The target is a DUF5348 domain-containing protein from Nocardiopsis.

Target sequence: MTGTLITKKSDIPASGRLGVWQGGEFSWYPHDAHEGYYYCQILGDGGDVVWRTTFDGRFLRELIMWKVERGLFRRRCEPLHTTQQVTRDR

Starting nanobody, numbered sequentially along the chain: QVKLEESGGGLVQAGRSLRLSCAASEHFFSLDVMGWFRQAPGKERESVAVIPTDPGRTSYADSVKGRFTISRDNAKKTLYLQMNSLKPEDTAVYYCAAVSADFFGSASWGQGTQVTVSS

Co-folded model of the target and the binder:
Amino acid sequence: MTGTLITKKSDIPASGRLGVWQGGEFSWYPHDAHEGYYYCQILGDGGDVVWRTTFDGRFLRELIMWKVERGLFRRRCEPLHTTQQVTRDR
Amino acid sequence: QVKLEESGGGLVQAGRSLRLSCAASEHFFSLDVMGWFRQAPGKERESVAVIPTDPGRTSYADSVKGRFTISRDNAKKTLYLQMNSLKPEDTAVYYCAAVSADFFGSASWGQGTQVTVSS
Repeated sequence: MTGTLITKKSDIPASGRLGVWQGGEFSWYPHDAHEGYYYCQILGDGGDVVWRTTFDGRFLRELIMWKVERGLFRRRCEPLHTTQQVTRDR
Repeated sequence: QVKLEESGGGLVQAGRSLRLSCAASEHFFSLDVMGWFRQAPGKERESVAVIPTDPGRTSYADSVKGRFTISRDNAKKTLYLQMNSLKPEDTAVYYCAAVSADFFGSASWGQGTQVTVSS
């Protein structure tokens, strides 16, 4: 169990993944050209990217907190990708 | 997609007030997060005030706390930003934005309205 429990805005890491209530996943990571901005996306249950955008960090943190507080996102934030663990699954 | 249009910007003297409005093309009552953003010349666009659909959880940038108030009128499908005690550093293009209630909608942005505060 490597995730961070999000209870306040300062718990939100610079990148991560949160489960979505009805399935799928919200993820974000720093923009490669615009400091303080983040690529954000939602993956559906099938793994398809269904939504992608860019937000500044203040709005992103408020969005995440609102969705977590309303139970629309799970509180446990996993690392964006645990590539070191992929081969272990098989 | 919700279409958003800002209005109410202009040139004002420091210490005066403006109220910005953001009209929406359709209802935005669901679990949306809405906000006002601004971009000053030579700077990145920053969030100024954020309001979720639950009215109890507004949030403000430190530089505007106590001076700016975000509010929404659901019947009029309008988001407001009341800007009091304006300072020259508040000069920027102001945008409203909304994230749709479902997880498959994207963010919507207005065109922006210029606010210029002279000293």

All structures and binding effects described here are computed predictions, not measurements.

In round 1, what does V33M/A101K/F104Y do to the starting nanobody?

Result: The combination is expected to help, and it becomes the parent sequence. In CDR1, M33 keeps valine's packing against target F59 and L63 and trades W66 for E62. In CDR3, Y104 adds target I42 to its contact with target V50, while K101 sits near the like charge of target R70. Broader packing may outweigh that repulsion, but no mutation is tested alone.

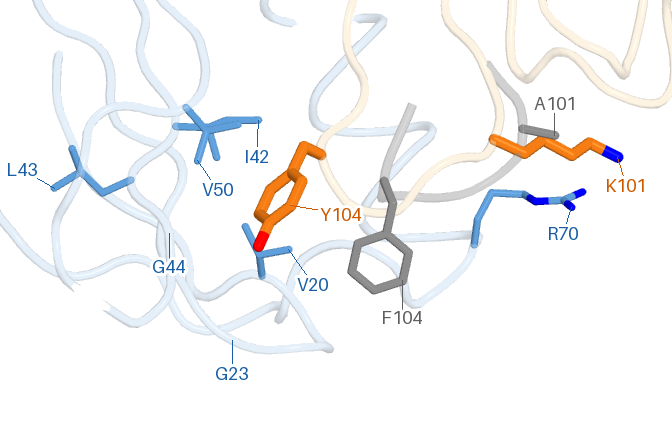
F104Y and A101K near target I42, V50 and R70, with the old binder laid onto the new pose; old side chains are gray, new ones orange and target residues blue. These views use one predicted model apiece and draw its polar contacts as dashes; the text goes by what most predictions agree on, which may be fewer bonds.

What happens with T53F/D54I/R57K/D102W in round 2?

Result: This set is predicted to be very harmful, and the parent stays. In CDR2, R57 packs against target W66 and forms a salt bridge with E69, whereas K57 holds no steady contact. I54 meets W66 as aspartate did, and F53 and W102 only graze the target. The added hydrophobic bulk finds no new partners, though the blame cannot be divided.

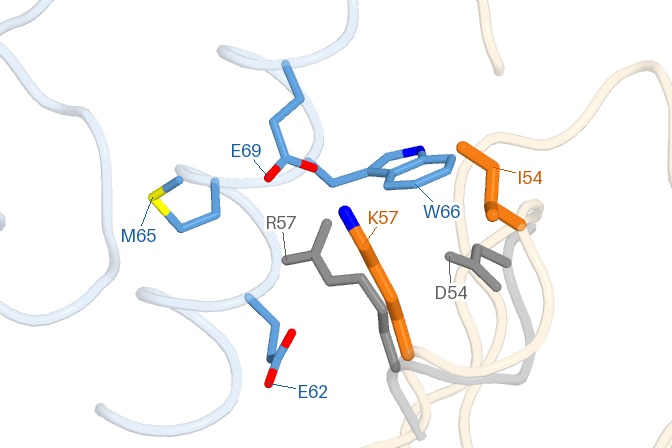
R57K and D54I beside target W66 and E69.

How does S59N/F103E/Y104W/A107V fare in round 3?

Result: It is predicted to be harmless but no improvement, so it is not kept. N59 extends serine's contact with target E62 into hydrogen bonds with both R58 and E62. W104 adds packing against target G23 and G44 and a backbone hydrogen bond to W51, while E103 and V107 keep their predecessors' partners. Extra contacts need not mean stronger predicted binding.

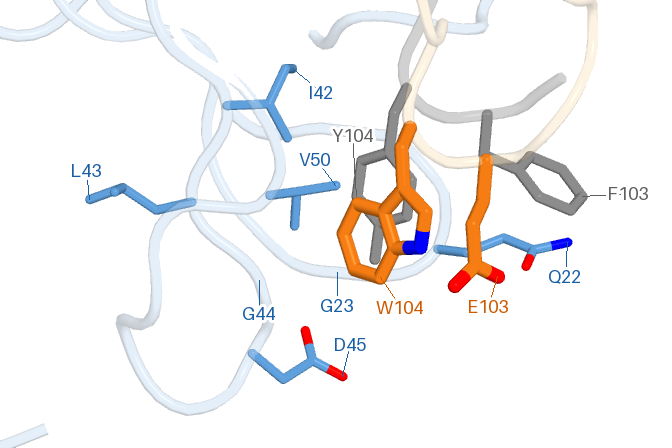
Y104W and F103E near target Q22, G23, I42 and G44.

Round 4 tries V99E alone. What follows?

Result: It is expected to hurt badly and is dropped. V99, in CDR3, rests against L63 on a target helix, and with glutamate the nanobody can no longer be placed reliably. Burying a charge against leucine is the likely cost.

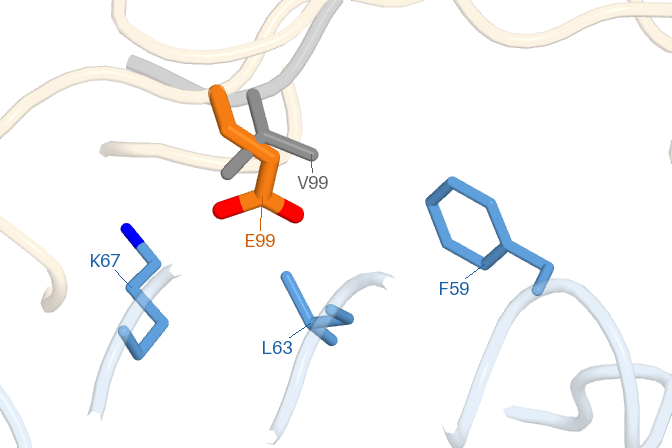
V99E with target F59, L63 and K67.

What about S59Y/S100I/F103L/Y104D in round 5?

Result: Great harm is predicted, and the parent stands. In the parent, S59 touches target E62, the backbone of S100 hydrogen-bonds to K67, F103 meets Q22, and Y104 lies against I42 and V50. The variant has no dependable bound structure. Replacing an aromatic ring with a short acid beside hydrophobic residues is one possible cause among several.

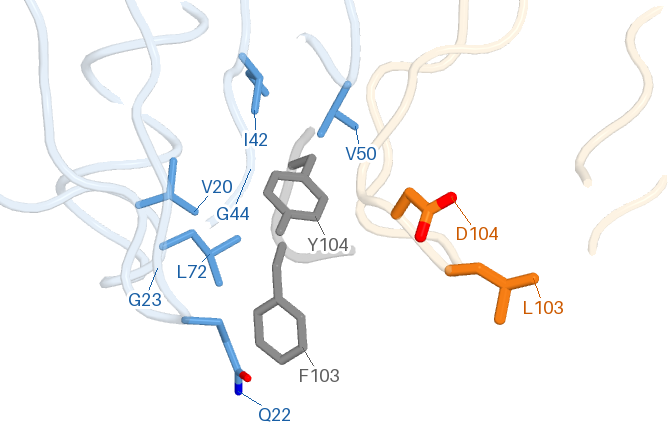
Y104D and F103L near target Q22, I42 and V50, with the variant laid onto the earlier design's pose.

In round 6, how does V99S compare with the parent?

Result: Serine is expected to hurt and is not adopted. It gives up the packing against target L63 and only brushes K67, and binder F103 also loses target Q22. The position seems to need valine's compact nonpolar bulk as well as its lack of charge.

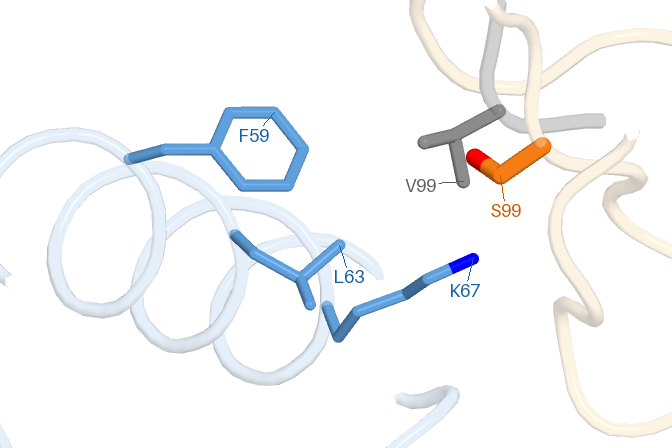
V99S with target F59, L63 and K67.

What is the effect of R57Q/Y104D/S106D in round 7?

Result: The trio is predicted to be very harmful and is discarded. It replaces the arginine paired with target E69, the tyrosine against I42 and V50, and a serine at the edge of W51. No trustworthy pose emerges. Y104D also appeared in round 5, which makes it a suspect, although it is never isolated.

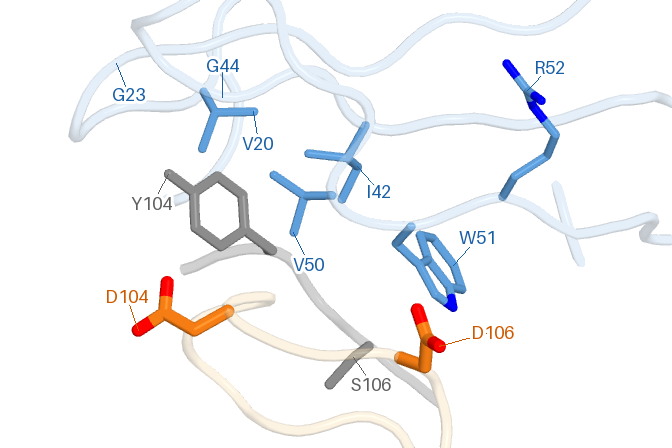
Y104D and S106D near target I42, V50 and W51, with the variant laid onto the earlier design's pose.

Where does S59Q/S100Y/D102V lead in round 8?

Result: These mutations are expected to hurt severely, leaving the parent in place. Originally S59 contacts target E62, S100 bonds to K67 through its backbone, and D102 just reaches K67. The variant's placement is too uncertain to read contacts from. Both bulky replacements at position 100 have fared poorly, so crowding is plausible but unproven.

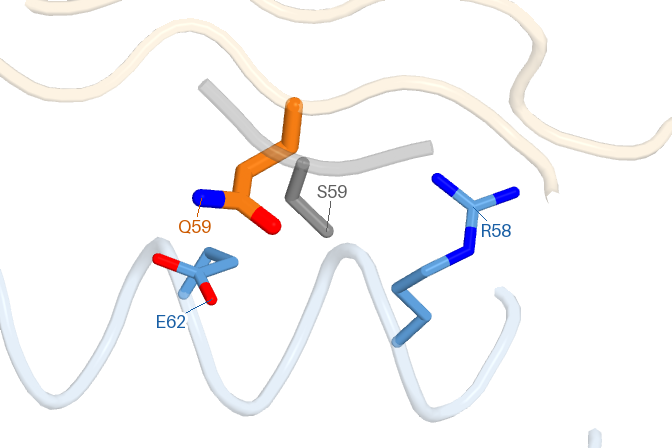
S59Q beside target R58 and E62.

What does the single mutation M33R do in round 9?

Result: Arginine is predicted to be very harmful and is rejected. M33 lies against F59, E62 and L63 on the target helix, and the mutant has no reliable pose. Although E62 offers an opposite charge, this mostly hydrophobic surface probably cannot accommodate a buried arginine.

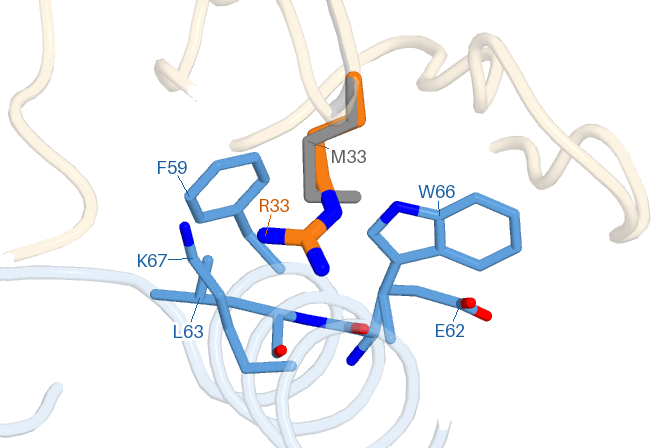
M33R among target F59, E62, L63 and W66, with the variant laid onto the earlier design's pose.

Round 10 brings A107Q. How does it turn out?

Result: It is expected to hurt a great deal and is not carried forward. Alanine in this CDR3 position only skims target W51 and F55, while glutamine packs against T53 and F55 and hydrogen-bonds to the T54 backbone. Binder V99 gains target F59, but framework S47 loses both its packing against F59 and its backbone bond to R58. The longer side chain may shift the nanobody off a more valuable framework contact.

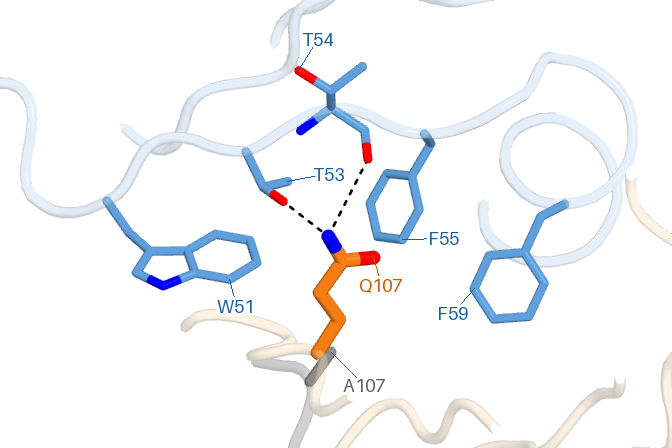
A107Q beside target T53, T54 and F55.

What comes of P52F in round 11?

Result: This CDR2 mutation is predicted to be harmless, with no clear gain, so proline stays. Phenylalanine keeps the contact with target W66 and adds E62 and L63. Meanwhile binder D32 loses its backbone bond to W66 and salt bridge with R70, and M33 loses E62. The gains and losses appear to cancel.

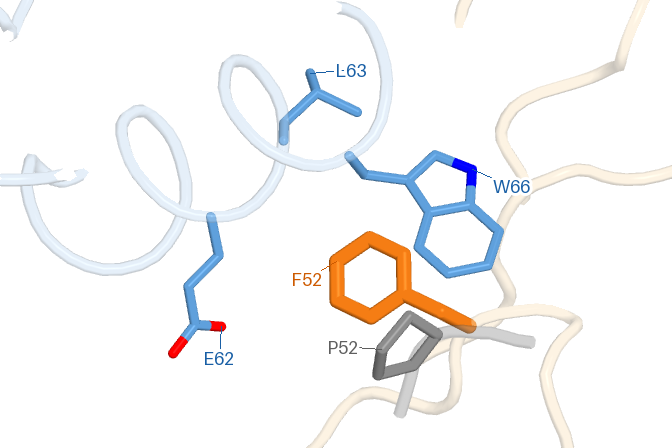
P52F against target E62, L63 and W66.

How does F103P perform in round 12?

Result: Proline is expected to help greatly and enters the parent sequence. Position 103 moves from target Q22 to the hydrophobic L72, and the backbones of binder D102 and G105 gain hydrogen bonds to K67. Binder D32 loses its bond to W66 and its salt bridges with K67 and R70. Proline restricts backbone motion, so it may hold CDR3 in a shape that suits K67.

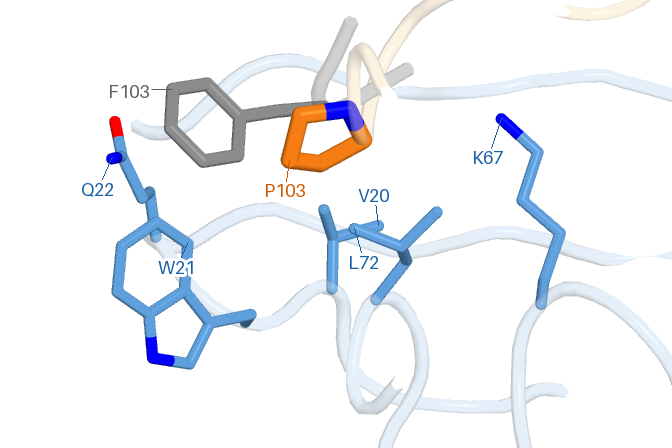
F103P near target Q22, K67 and L72.

In round 13, what does S100G/K101L/Y104R/S106D do?

Result: The set is predicted to be helpful and becomes the new parent. L101 retains target W66 and now packs against R70 without lysine's like charge. R104 gives up some of tyrosine's packing but keeps target I42 and the hydrogen bonds to G23 and W51, adding a salt bridge with D45. G100 touches lightly, and D106 rests on target W51 as serine did. Binder P103 gains target W21 and a backbone bond to K67, while G105 loses its own. Better charge matching may contribute, but the credit belongs to the set.

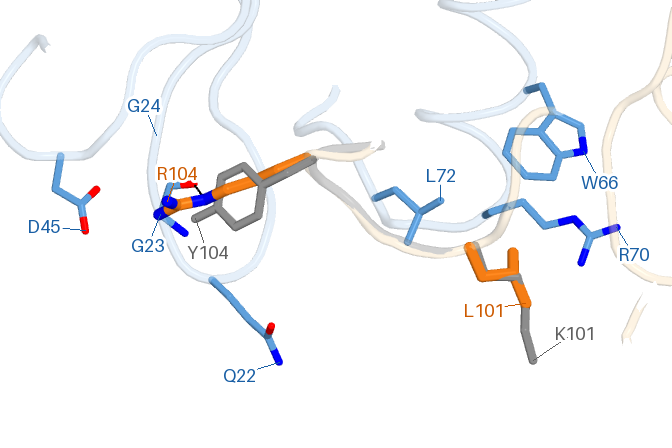
Y104R and K101L with target G23, D45, W66 and R70.

What happens with M33N/R57Q/V99S in round 14?

Result: It is expected to hurt heavily, and the parent is unchanged. M33 covers target F59, E62, L63 and W66, V99 meets L63 and W66, and R57 pairs with E69. The variant yields no credible pose. V99S was unfavorable alone, and polar N33 probably weakens the same hydrophobic patch further.

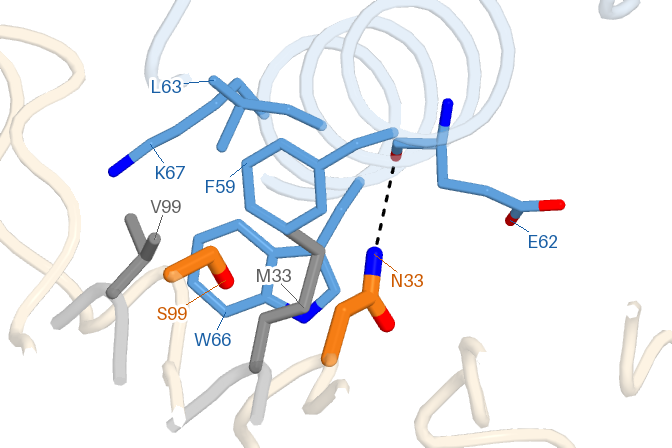
M33N and V99S facing target F59, L63 and W66.

How does M33I/V99Y/L101I/G105A do in round 15?

Result: This combination is predicted to be very harmful and is set aside. Y99 spreads across target W51, F55, F59, L63 and K67, but I33 retains only W66, and I101 slips off W66 and scarcely reaches R70. A105 makes little contact. Binder P103 gains target V20, yet both it and D102 lose their backbone bonds to K67. The large tyrosine may displace its neighbors, though the other mutations could share the blame.

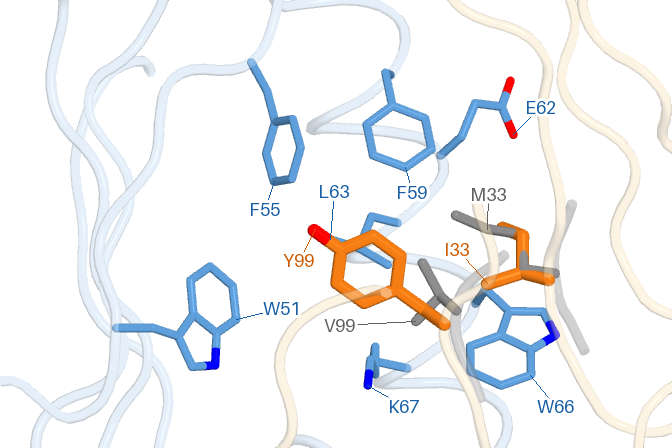
V99Y and M33I near target F55, F59, L63 and W66.

What does R57N change in round 16?

Result: It is predicted to be harmless without helping, so arginine remains. Asparagine loses the salt bridge with target E69 and finds no stable partner, while binder R104 gains packing against target G23. The bridge seems dispensable here, perhaps because it is exposed to water. That cautions against blaming position 57 for rounds 2, 7 and 14.

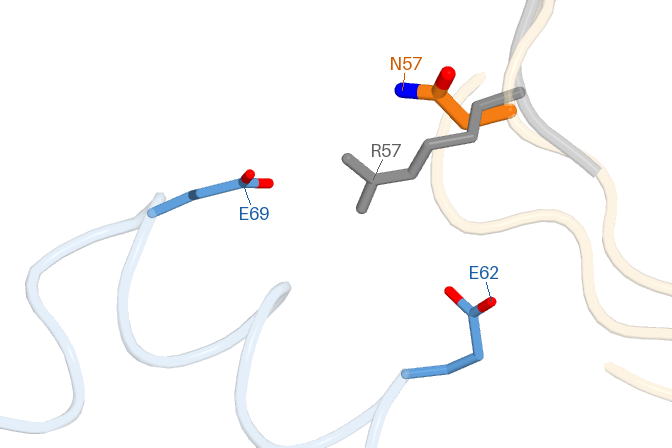
R57N near target E62 and E69.

And M33F/L101M/D106S in round 17?

Result: The set is expected neither to help nor to hurt, and the parent is retained. F33 covers the same target residues as methionine, M101 keeps W66 and R70 and adds L72, and S106 still meets W51. Binder G105 regains its backbone bond to target K67. These replacements appear to preserve the packing that matters.

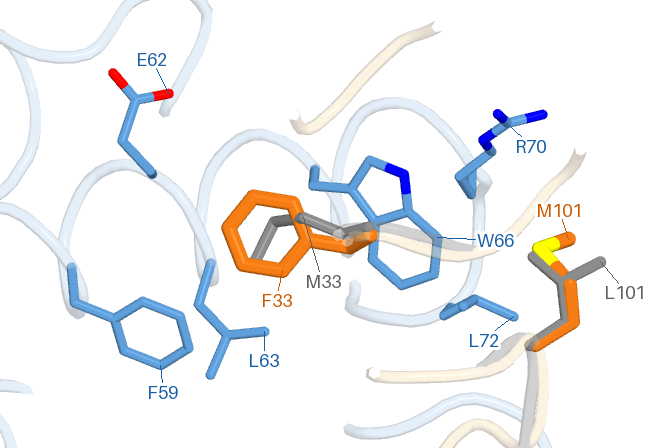
M33F and L101M with target F59, L63, W66, R70 and L72.

Which design is best overall?

The round 13 design carries V33M/S100G/A101L/F103P/F104R/S106D relative to the start. It is predicted to bind far better, with a confidently modelled interface.

Final sequence: QVKLEESGGGLVQAGRSLRLSCAASEHFFSLDMMGWFRQAPGKERESVAVIPTDPGRTSYADSVKGRFTISRDNAKKTLYLQMNSLKPEDTAVYYCAAVGLDPRGDASWGQGTQVTVSS

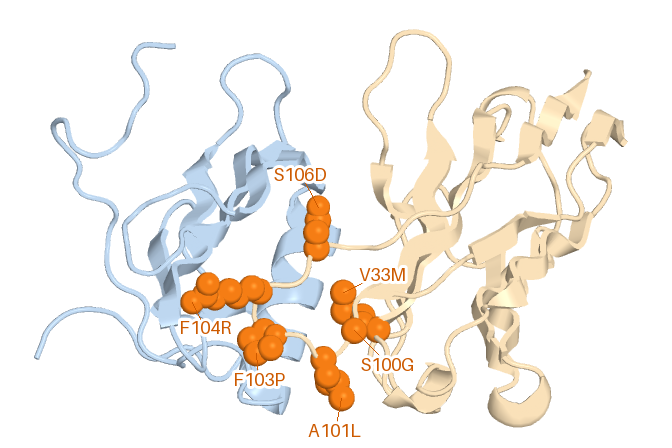
The whole final complex, with the target pale blue, the binder pale orange and side chains that differ from the start as orange spheres.

What does this target want from a binder?

The predictions favor nonpolar cover for the target's helical patch of F59, L63 and W66. On the binder, that means methionine or possibly phenylalanine at 33 and compact valine at 99, supported by F37, V50 and P52. Binder S47 hydrogen-bonds to target D56 and R58, and S59 to E62.

In CDR3, proline at 103 gives the clearest single predicted gain, packing against target W21 and L72 as the loop backbone bonds to K67. The favored loop also has glycine at 100, leucine or methionine at 101 against target W66 and R70, and arginine at 104 reaching D45, though these were tested only in combinations.

The predictions argue against arginine at binder position 33, charged or small polar residues at 99, and glutamine in place of the small A107. Bulk at 99 or 100 and aspartate at 104 are suspect on weaker evidence. The salt bridge from binder R57 appears optional, and new contacts seem to offer little when they displace existing ones.